User: The target is a type VI secretion system effector of the Hcp1 family: MAFDAFLKIDGIPGESLDDKFKDWIEILSYTHGATQATSATASSSGGASSERVNLSDFTVIKYVDKASPKAFESCCKGQHIKEVVLNLNRAGGDKLTYMTITLEEVVISSVTFLGNMPVAGETKEESDLPLEEIKFNFSRIKIAYTQQKRSDGAGGGKVAGGWDRSLNKVYS

The starting binder is an antibody Fv: VH: EVQLQQSGAELVKPGASVKLSCTASGFNITYSDIHWVKQRPEQGLEWIGRILQIGDNVKYDPKFQGKATITADTSSNTAYLQLSSLTSEDTAVYYCARGQYFAYWGQGTTLTVSS VL: DIVLTQSQKFMSTSVGDRVSVTCKASQNIDTSLAWYQQKPGQSPKALIYSATSRYSGVPDRFTGSGSGTDFTLTISNVQSEDLAEYFCQQDYSLPETFGGGTKLEIK

The predicted pose of the binder on its target:
């Protein structure tokens, strides 16, 4: 199975055999978001918005692999992890990167095994390995987007943005 | 075969700047951590910083903030260390290294800062 | 900053002996410790990562042990080519730091 998303957790290797992402963790999906509360009645308060952004934990879904026992142990002991990197590639033979997300000063906040049980008459997926969900709490996040704009597929410019939760300010 | 080839020795005057290079072969620096390390006999090995180009992410030891600038050029597969406002304290051998545990090291570049 | 202390700056041994180089961290670094060998006039060479894991091509006589704050590099059946300086290094937190080194002399 070819994968378009690769995750590196410092100190917790995965099983990727990709020539660029060897020993990284192959990821099926991820979610992350930020929200800013706003006032519904600006005239009563003179303005809107909370002073502090609400960042959700970074969440990934993956098949169970050799990283799973170590991630579970890390979660249980609240282990400090210096860096977690998610790399997203476009579909295609070249595996060109379009986005890289870096989390810094990380703790694995949740590991949930999502066991699969066959239902009578239901066909199994070709992989019988169960899924798991891992959530990361982090102090800093940086998102780097690589623009793909030319017919030769050469990389365009990069645009980056980031946030430092502990200092409540832009991080670059 | 993975190799890191560093630029040749430099003799520079105090106050100047210098840019040291580290050219990779056998891998693409875009996807690898590239570290810079300073070595002096009395001070041992000192980590300067690291670049991960794909993430647009450069980190420095606070001691080298303002002194060192780490960049990379993916088209030439080369990482750079620029040192500014040179003093005699910058006289050292400088290494580049690849990977989380410095599995591969360049041969080192000797920098001498002398009047 | 995490300080790594290699308490013995010099060690002397003989071919065939067993020698242990120690490294003590100023705080818990789990297993985020590496060992390097530097022969005179050469760049460092990686021996051990993650406290206990040997790099490919490193002889079996080099073993790493420890976790937390106390780490040891053990060289069994010392050979004449093991004349070098040995450094520990942590990558648990930034800035990454090195031990002061231990020079191994072969009689």
């Amino acid at each position: 199975m070819a994968f378009d998303a690769f995750l590196k957790i410092d100190g917790i290797p995965g099983e990727s055999l990709d020539d660029k992402f060897k020993d990284w963790i192959e990821i099926l999906s991820y979610t992350h978001g930020a929200t800013q509360a706003t006032s519904a009645t600006a005239s009563s308060s003179g303005g809107a918005s909370s002073e502090r952004v609400n960042l959700s934990d970074f969440t990934v879904i993956k098949y169970v692999d050799k990283a799973s026992p170590k991630a579970f142990e890390s979660c249980c002991k609240g282990q400090h992890i210096k860096e977690v990197v998610l790399n997203l590639n476009r579909a295609g033979g070249d595996k060109l990167t379009y986005m890289t997300i870096t989390l810094e000063e990380v703790v694995i906040s949740s590991v949930t095994f999502l066991g699969n049980m066959p239902v009578a008459g239901e066909t199994k997926e070709e992989s019988d390995l169960p899924l798991e969900e891992i959530k990361f709490n982090f102090s800093r996040i940086k998102i780097a987007y690589t623009q793909q704009k030319r017919s030769d597929g050469a990389g365009g410019g990069k645009v980056a943005g980031g946030w430092d939760r502990s200092l409540n300010k832009v991080y670059s | 075969e993975v190799q890191l080839q560093q630029s040749g020795a430099e003799l520079v005057k105090p106050g100047a700047s210098v840019k040291l290079s580290c050219t990779a072969s056998g891998f693409n620096i875009t996807y690898s951590d590239i570290h810079w390390v300073k070595q002096r006999p009395e001070q041992g090995l000192e980590w300067i910083g690291r670049i991960l180009q794909i993430g647009d992410n450069v980190k420095y030891d606070p001691k080298f903030q303002g002194k060192a600038t780490i960049t990379a050029d993916t088209s030439s597969n080369t990482a750079y260390l620029q040192l500014s406002s040179l003093t005699s304290e910058d006289t050292a051998v400088y290494y580049c290294a690849r990977g989380q545990y410095f599995a591969y090291w360049g041969q080192g570049t000797t920098l001498t800062v002398s009047s | 900053d995490i300080v790594l202390t290699q308490s013995q700056k010099f060690m002397s041994t003989s071919v065939g002996d067993r020698v242990s180089v120690t490294c003590k961290a100023s705080q818990n670094i789990d297993t985020s410790l590496a060992w390097y060998q530097q022969k005179p006039g050469q760049s460092p060479k990686a021996l051990i990562y993650s406290a206990t894991s040997r790099y490919s091509g490193v002889p079996d006589r080099f073993t790493g042990s420890g976790s937390g704050t106390d780490f040891t590099l053990t060289i069994s059946n010392v050979q004449s080519e093991d004349l070098a300086e040995y450094f520990c290094q942590q990558d648990y937190s930034l800035p990454e730091t090195f031990g002061g080194g231990t020079k191994l002399e072969i009689k």

Where do they meet?

Expert: On the target's strands and neighbouring loops. All structures and outcomes here are predictions, untested by experiment. Numbering is sequential along each chain, and binder residues are marked VH or VL.

The site is highly charged. VH Asp33, Arg50, Asp56 and Lys59 form salt bridges with target Lys8, Glu83, Lys142 and Glu104, respectively. VH Tyr31 rests against target Lys20 and Phe21, while CDR-L3 meets target His80 and Lys82.

User: With VH Gln53 to Lys and VH Asn57 to Ser, does the binder become less sticky?

Expert: Yes, it is predicted to be far less sticky, so the start remains the reference, the best design so far. Originally, VH Gln53 has a backbone hydrogen bond with target Lys158, and VH Asn57 hydrogen-bonds to target Glu104. The variant cannot be placed reliably, and neither CDR-H2 mutation can be blamed alone.

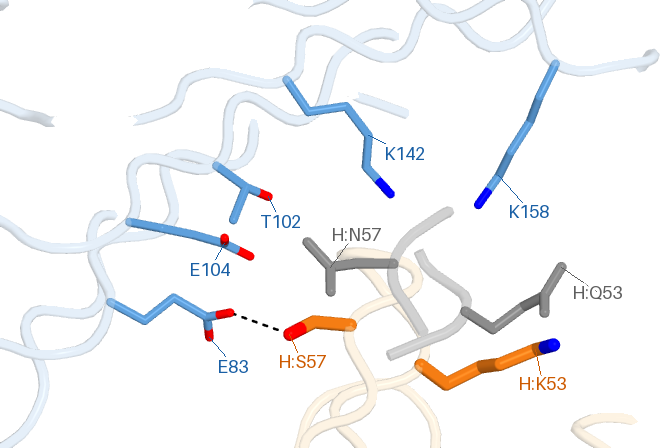
VH Gln53 to Lys and Asn57 to Ser, old side chains gray and new orange, with target Glu104, Lys142 and Lys158 in blue. Dashes in these pictures mark polar contacts in a single prediction; the text follows the consensus of the predictions, so the two can differ.

User: True or false: combining VH Tyr31 to Met, VH Asp56 to Gly, VH Lys59 to Arg and VL Leu94 to Phe would outperform the reference.

Expert: False, it is expected to underperform badly. The step removes the ring lying against target Lys20 and Phe21 and the acid paired with target Lys142, and alters the partners of target Glu104 and Lys82. No dependable pose shows which change matters.

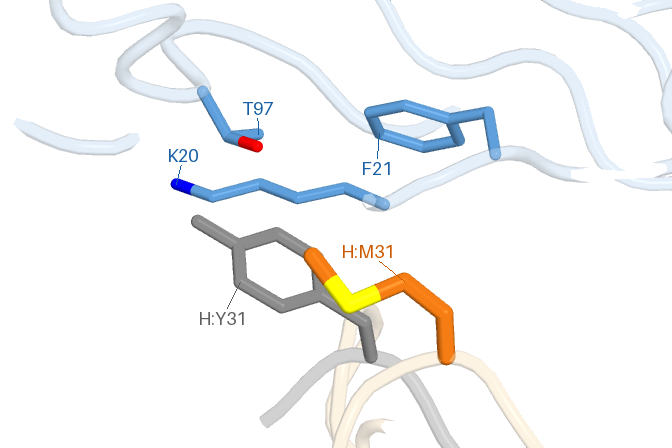
VH Tyr31 to Met, with target Lys20, Phe21 and Thr97.

User: Does VH Gln100 to Ala make the association less stable?

Expert: Yes, the modelled association is far less stable. This CDR-H3 glutamine only grazes target Asp10 and Gly11, yet the alanine variant has no convincing placement. The contacts do not explain so large a loss.

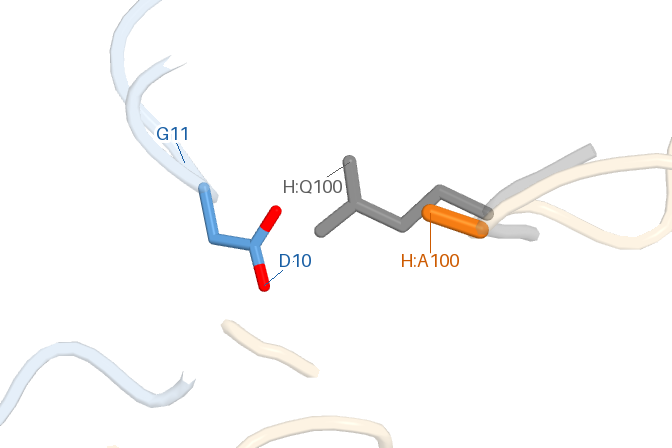
VH Gln100 to Ala, laid onto the reference pose, with target Asp10 and Gly11.

User: Say whether VH Gly55 to Leu with VH Asn57 to His raises binding.

Expert: It doesn't; predicted binding falls sharply, and the pose becomes uncertain. VH Gly55 lies close to target Thr100, Lys142 and Ala144, where leucine may be too bulky. Histidine could also disturb the hydrogen bond to target Glu104.

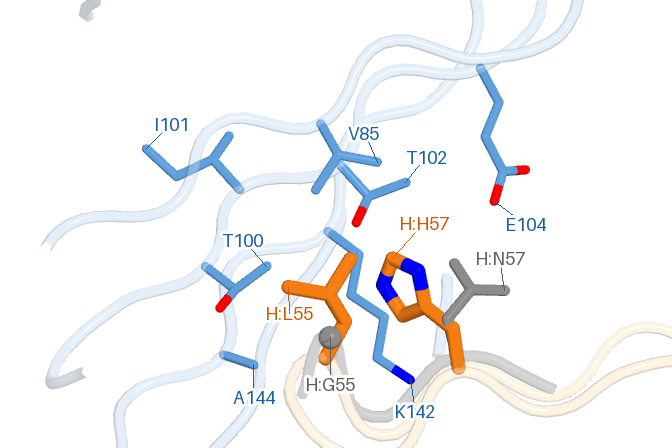
VH Gly55 to Leu and Asn57 to His, laid onto the reference pose, with target Thr100, Glu104 and Lys142.

User: How should VL Leu94 to Phe alone be ranked?

Expert: Far above the reference in predicted binding, and it becomes the new reference. In CDR-L3, leucine leans on target Lys82, whereas phenylalanine reaches target Glu83 too. The broad ring probably covers more of the nonpolar stems of these charged side chains. The same mutation appears in the second step, so a losing combination can hide a useful change.

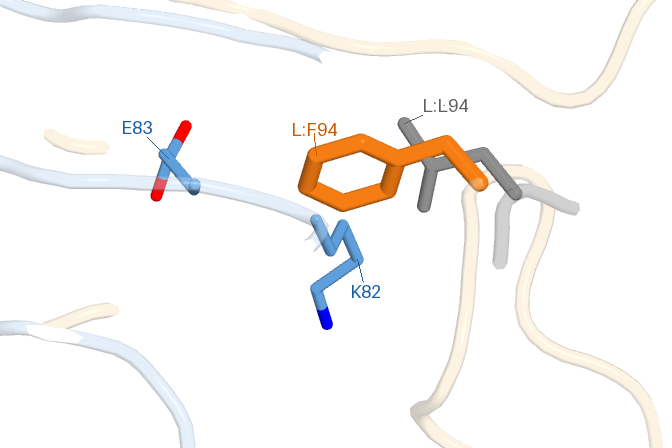
VL Leu94 to Phe, with target Lys82 and Glu83.

User: Does VL Asp91 to Asn leave the binder less sticky?

Expert: Yes, less sticky by prediction, so aspartate stays. Both residues make a backbone hydrogen bond with target Lys82. Losing a negative charge near that lysine might matter, but the contacts show no difference.

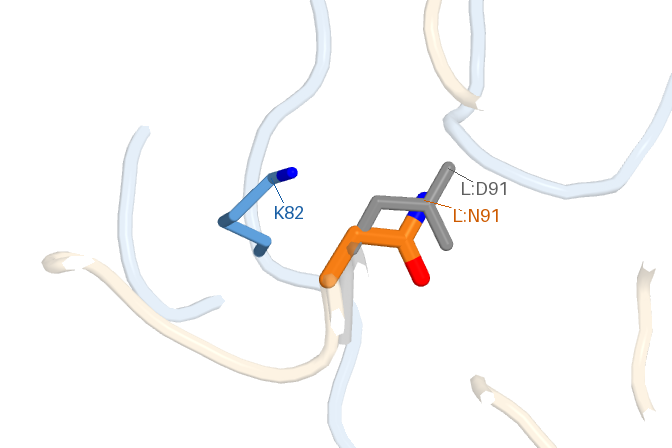
VL Asp91 to Asn, with target Lys82.

User: True or false: VH Tyr31 to Trp, VH Asp56 to Tyr, VL Tyr92 to Asn and VL Phe94 to Gln together would beat the reference.

Expert: False, computed binding is far weaker, with no trustworthy pose. The variant gives up the salt bridge to target Lys142 and the rings against target His80, Lys82 and Glu83, while enlarging the ring beside target Phe21. Any of these could contribute.

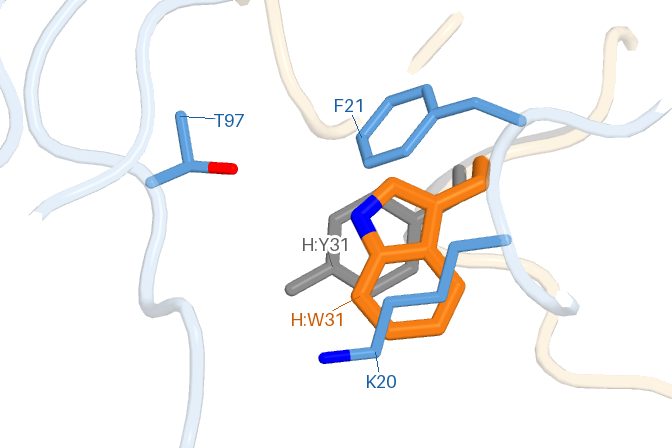
VH Tyr31 to Trp, laid onto the reference pose, with target Lys20, Phe21 and Thr97.

User: Do VH Asp33 to Tyr, VH Gln53 to Trp, VL Asp91 to Glu and VL Ser93 to Asn make the association less stable?

Expert: Yes, it is predicted to be less stable, despite new contacts. VH Trp53 lies against target Lys158 and VL Asn93 hydrogen-bonds to target His80, both previously faint contacts, while VL Glu91 keeps its backbone bond. VH Tyr33 hydrogen-bonds to target Glu83 but replaces the salt bridge to target Lys8 with packing. VL Tyr92 also loses its backbone bond to target His80. These losses may outweigh the gains.

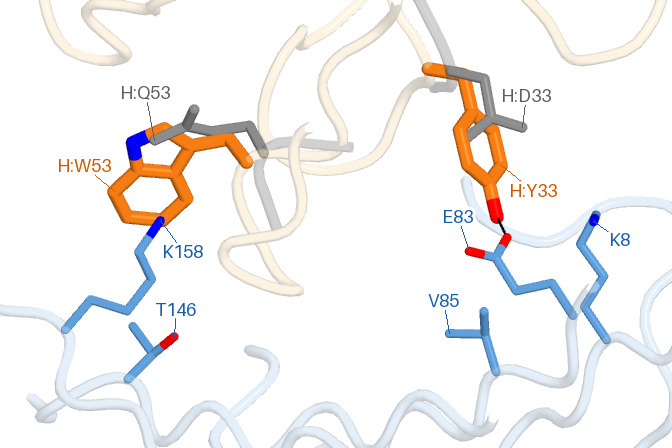
VH Asp33 to Tyr and Gln53 to Trp, with target Lys8, Glu83 and Lys158.

User: Say whether VH Asp56 to Thr with VL Asp91 to Glu raises binding.

Expert: It doesn't; it lowers modelled binding. Both positions keep their backbone hydrogen bonds, but neutral threonine cannot form the salt bridge to target Lys142, and VH Asp33 now sits near the like-charged target Asp10. Poorer charge pairing is a plausible cause.

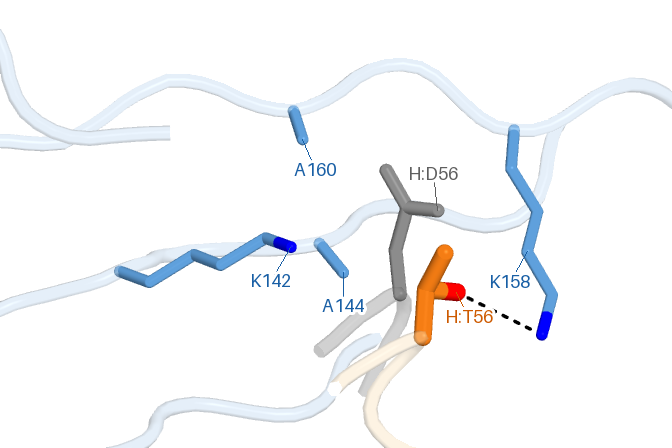
VH Asp56 to Thr, with target Lys142 and Lys158.

User: Where does VH Lys59 to Tyr with VL Ser93 to Gln rank?

Expert: Far below the reference in expected binding. VH Tyr59 hydrogen-bonds to target Glu104, but lysine's salt bridge there and its hydrogen bond to target Tyr171 disappear. VL Gln93, like serine, makes little contact. VH Asp56 also loses its salt bridge and VL Tyr92 its backbone bond, suggesting that the disturbance spreads.

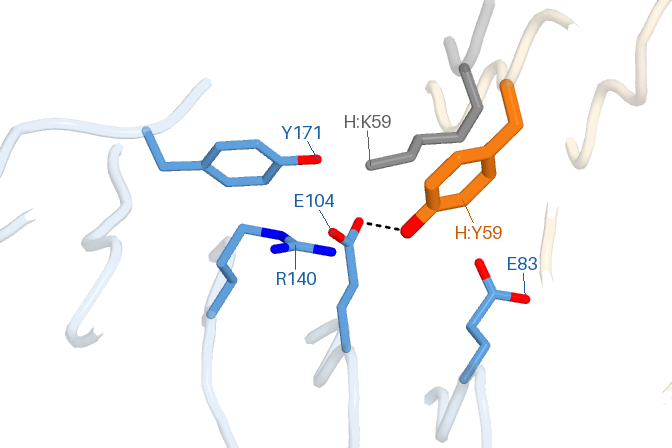
VH Lys59 to Tyr, with target Glu104, Arg140 and Tyr171.

User: With VH Gly55 to Ala and VL Ser93 to Asp, does the binder become less sticky?

Expert: No, it is predicted to be stickier, and both mutations join the reference. VL Asp93 packs against and hydrogen-bonds to target His80, despite the like charge of nearby target Glu105. VH Ala55 adds light contact with target Val85 and Thr102. Elsewhere, VH Asn57 gains a hydrogen bond to target Glu83, and VH Ile54 loses one to target Thr100. Firmer contact with the histidine may help, though neither mutation is tested alone.

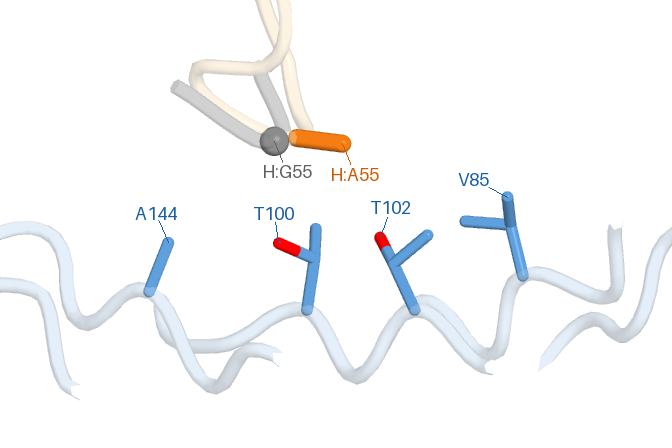
VH Gly55 to Ala, with target Val85, Thr100, Thr102 and Ala144.

User: True or false: VH Ile54 to Val with VL Tyr92 to Phe would outperform the reference.

Expert: False, the two roughly tie in predicted binding, so the reference stands. The shorter valine keeps its packing against target Thr97 but not target Thr100. Phenylalanine meets target His80 as tyrosine does, suggesting that the hydroxyl is dispensable.

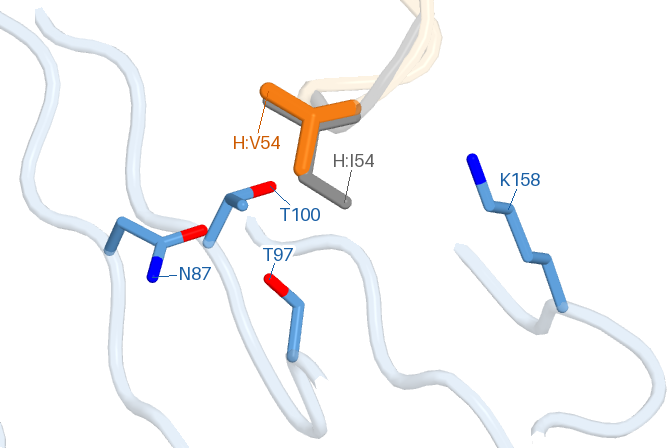
VH Ile54 to Val, with target Thr97 and Thr100.

User: Do VH Asn57 to Thr, VH Gln100 to Asp, VH Tyr101 to Arg and VL Tyr92 to Phe make the association less stable?

Expert: No, the computed association is more stable, and all four carry forward. VH Thr57 trades the hydrogen bond to target Glu83 for packing against target Thr102, and VL Phe92 stays on target His80. VH Asp100 and Arg101 make no lasting contact, whereas their predecessors touch target Asp10 and, faintly, Gly11. VH Asp33 and Arg50 no longer sit close to like charges on target Glu83 and Lys8. Reduced repulsion may help, but the credit belongs to the whole set.

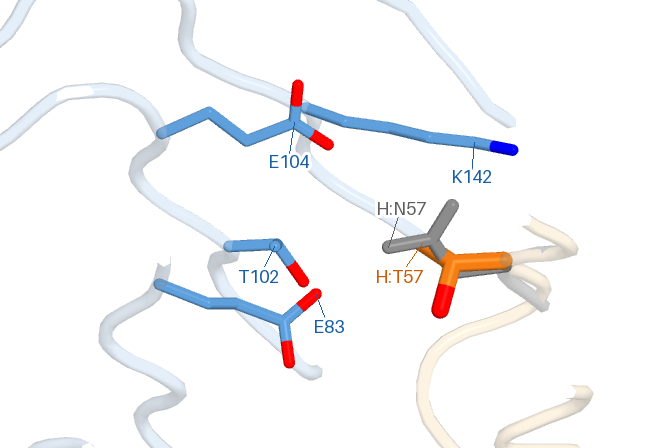
VH Asn57 to Thr, with target Glu83, Thr102 and Glu104.

User: Say whether VH Ala55 to Asn raises binding.

Expert: It doesn't; predicted binding drops. Asparagine turns glancing contacts into packing against target Thr100 and a hydrogen bond to target Thr102. However, VH Gln53 loses its backbone bond, VH Thr57 loses its packing, and the VH Asp56 salt bridge shifts from target Lys142 to Lys158. The larger side chain seems to displace its neighbours in CDR-H2.

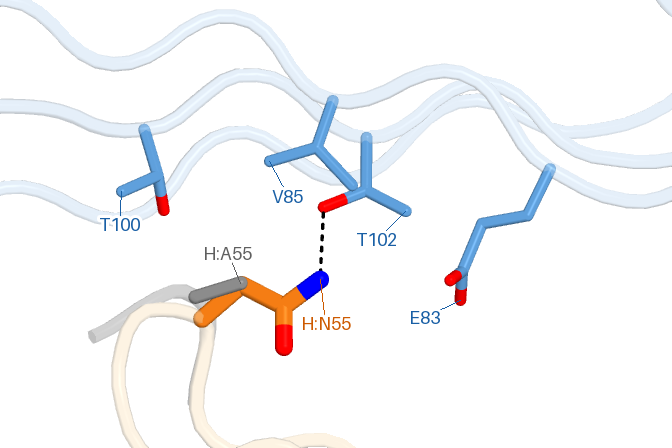
VH Ala55 to Asn, with target Thr100 and Thr102.

User: Which design is best overall?

Expert: The one with VH Ala55, Thr57, Asp100 and Arg101 and VL Phe92, Asp93 and Phe94. It has a confidently modelled interface and is predicted to bind far better than the start. Its sequence is: VH: EVQLQQSGAELVKPGASVKLSCTASGFNITYSDIHWVKQRPEQGLEWIGRILQIADTVKYDPKFQGKATITADTSSNTAYLQLSSLTSEDTAVYYCARGDRFAYWGQGTTLTVSS VL: DIVLTQSQKFMSTSVGDRVSVTCKASQNIDTSLAWYQQKPGQSPKALIYSATSRYSGVPDRFTGSGSGTDFTLTISNVQSEDLAEYFCQQDFDFPETFGGGTKLEIK

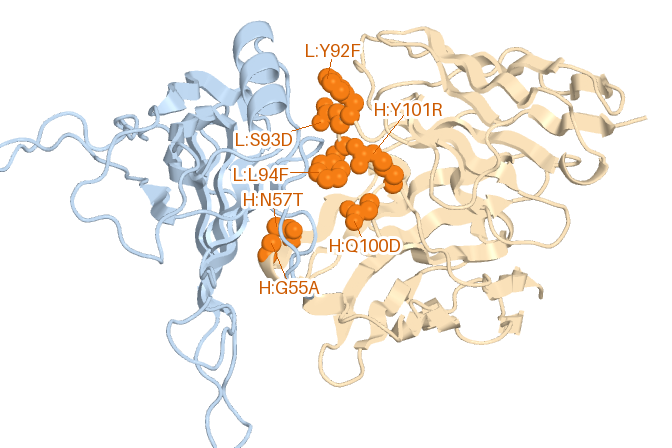
The whole final complex, target pale blue and binder pale orange, with side chains that differ from the start as orange spheres.

User: What does this target want from a binder?

Expert: The predictions favor matched charges: acids at VH 33, VH 56, VL 30 and VL 96 facing target Lys8, Lys142, Lys77 and Lys82, and bases at VH 50 and VH 59 facing target Glu83 and Glu104.

They also favor aromatic packing, most clearly VL Phe94 over target Lys82 and Glu83. With less direct support, they favor VH Tyr31 against target Lys20 and Phe21, a ring at VL 92 and aspartate at VL 93 beside target His80, and a branched nonpolar residue at VH 54 on target Thr97.

They argue against anything larger than alanine at VH 55, asparagine at VL 91, alanine at VH 100, and trading salt bridges for extra packing.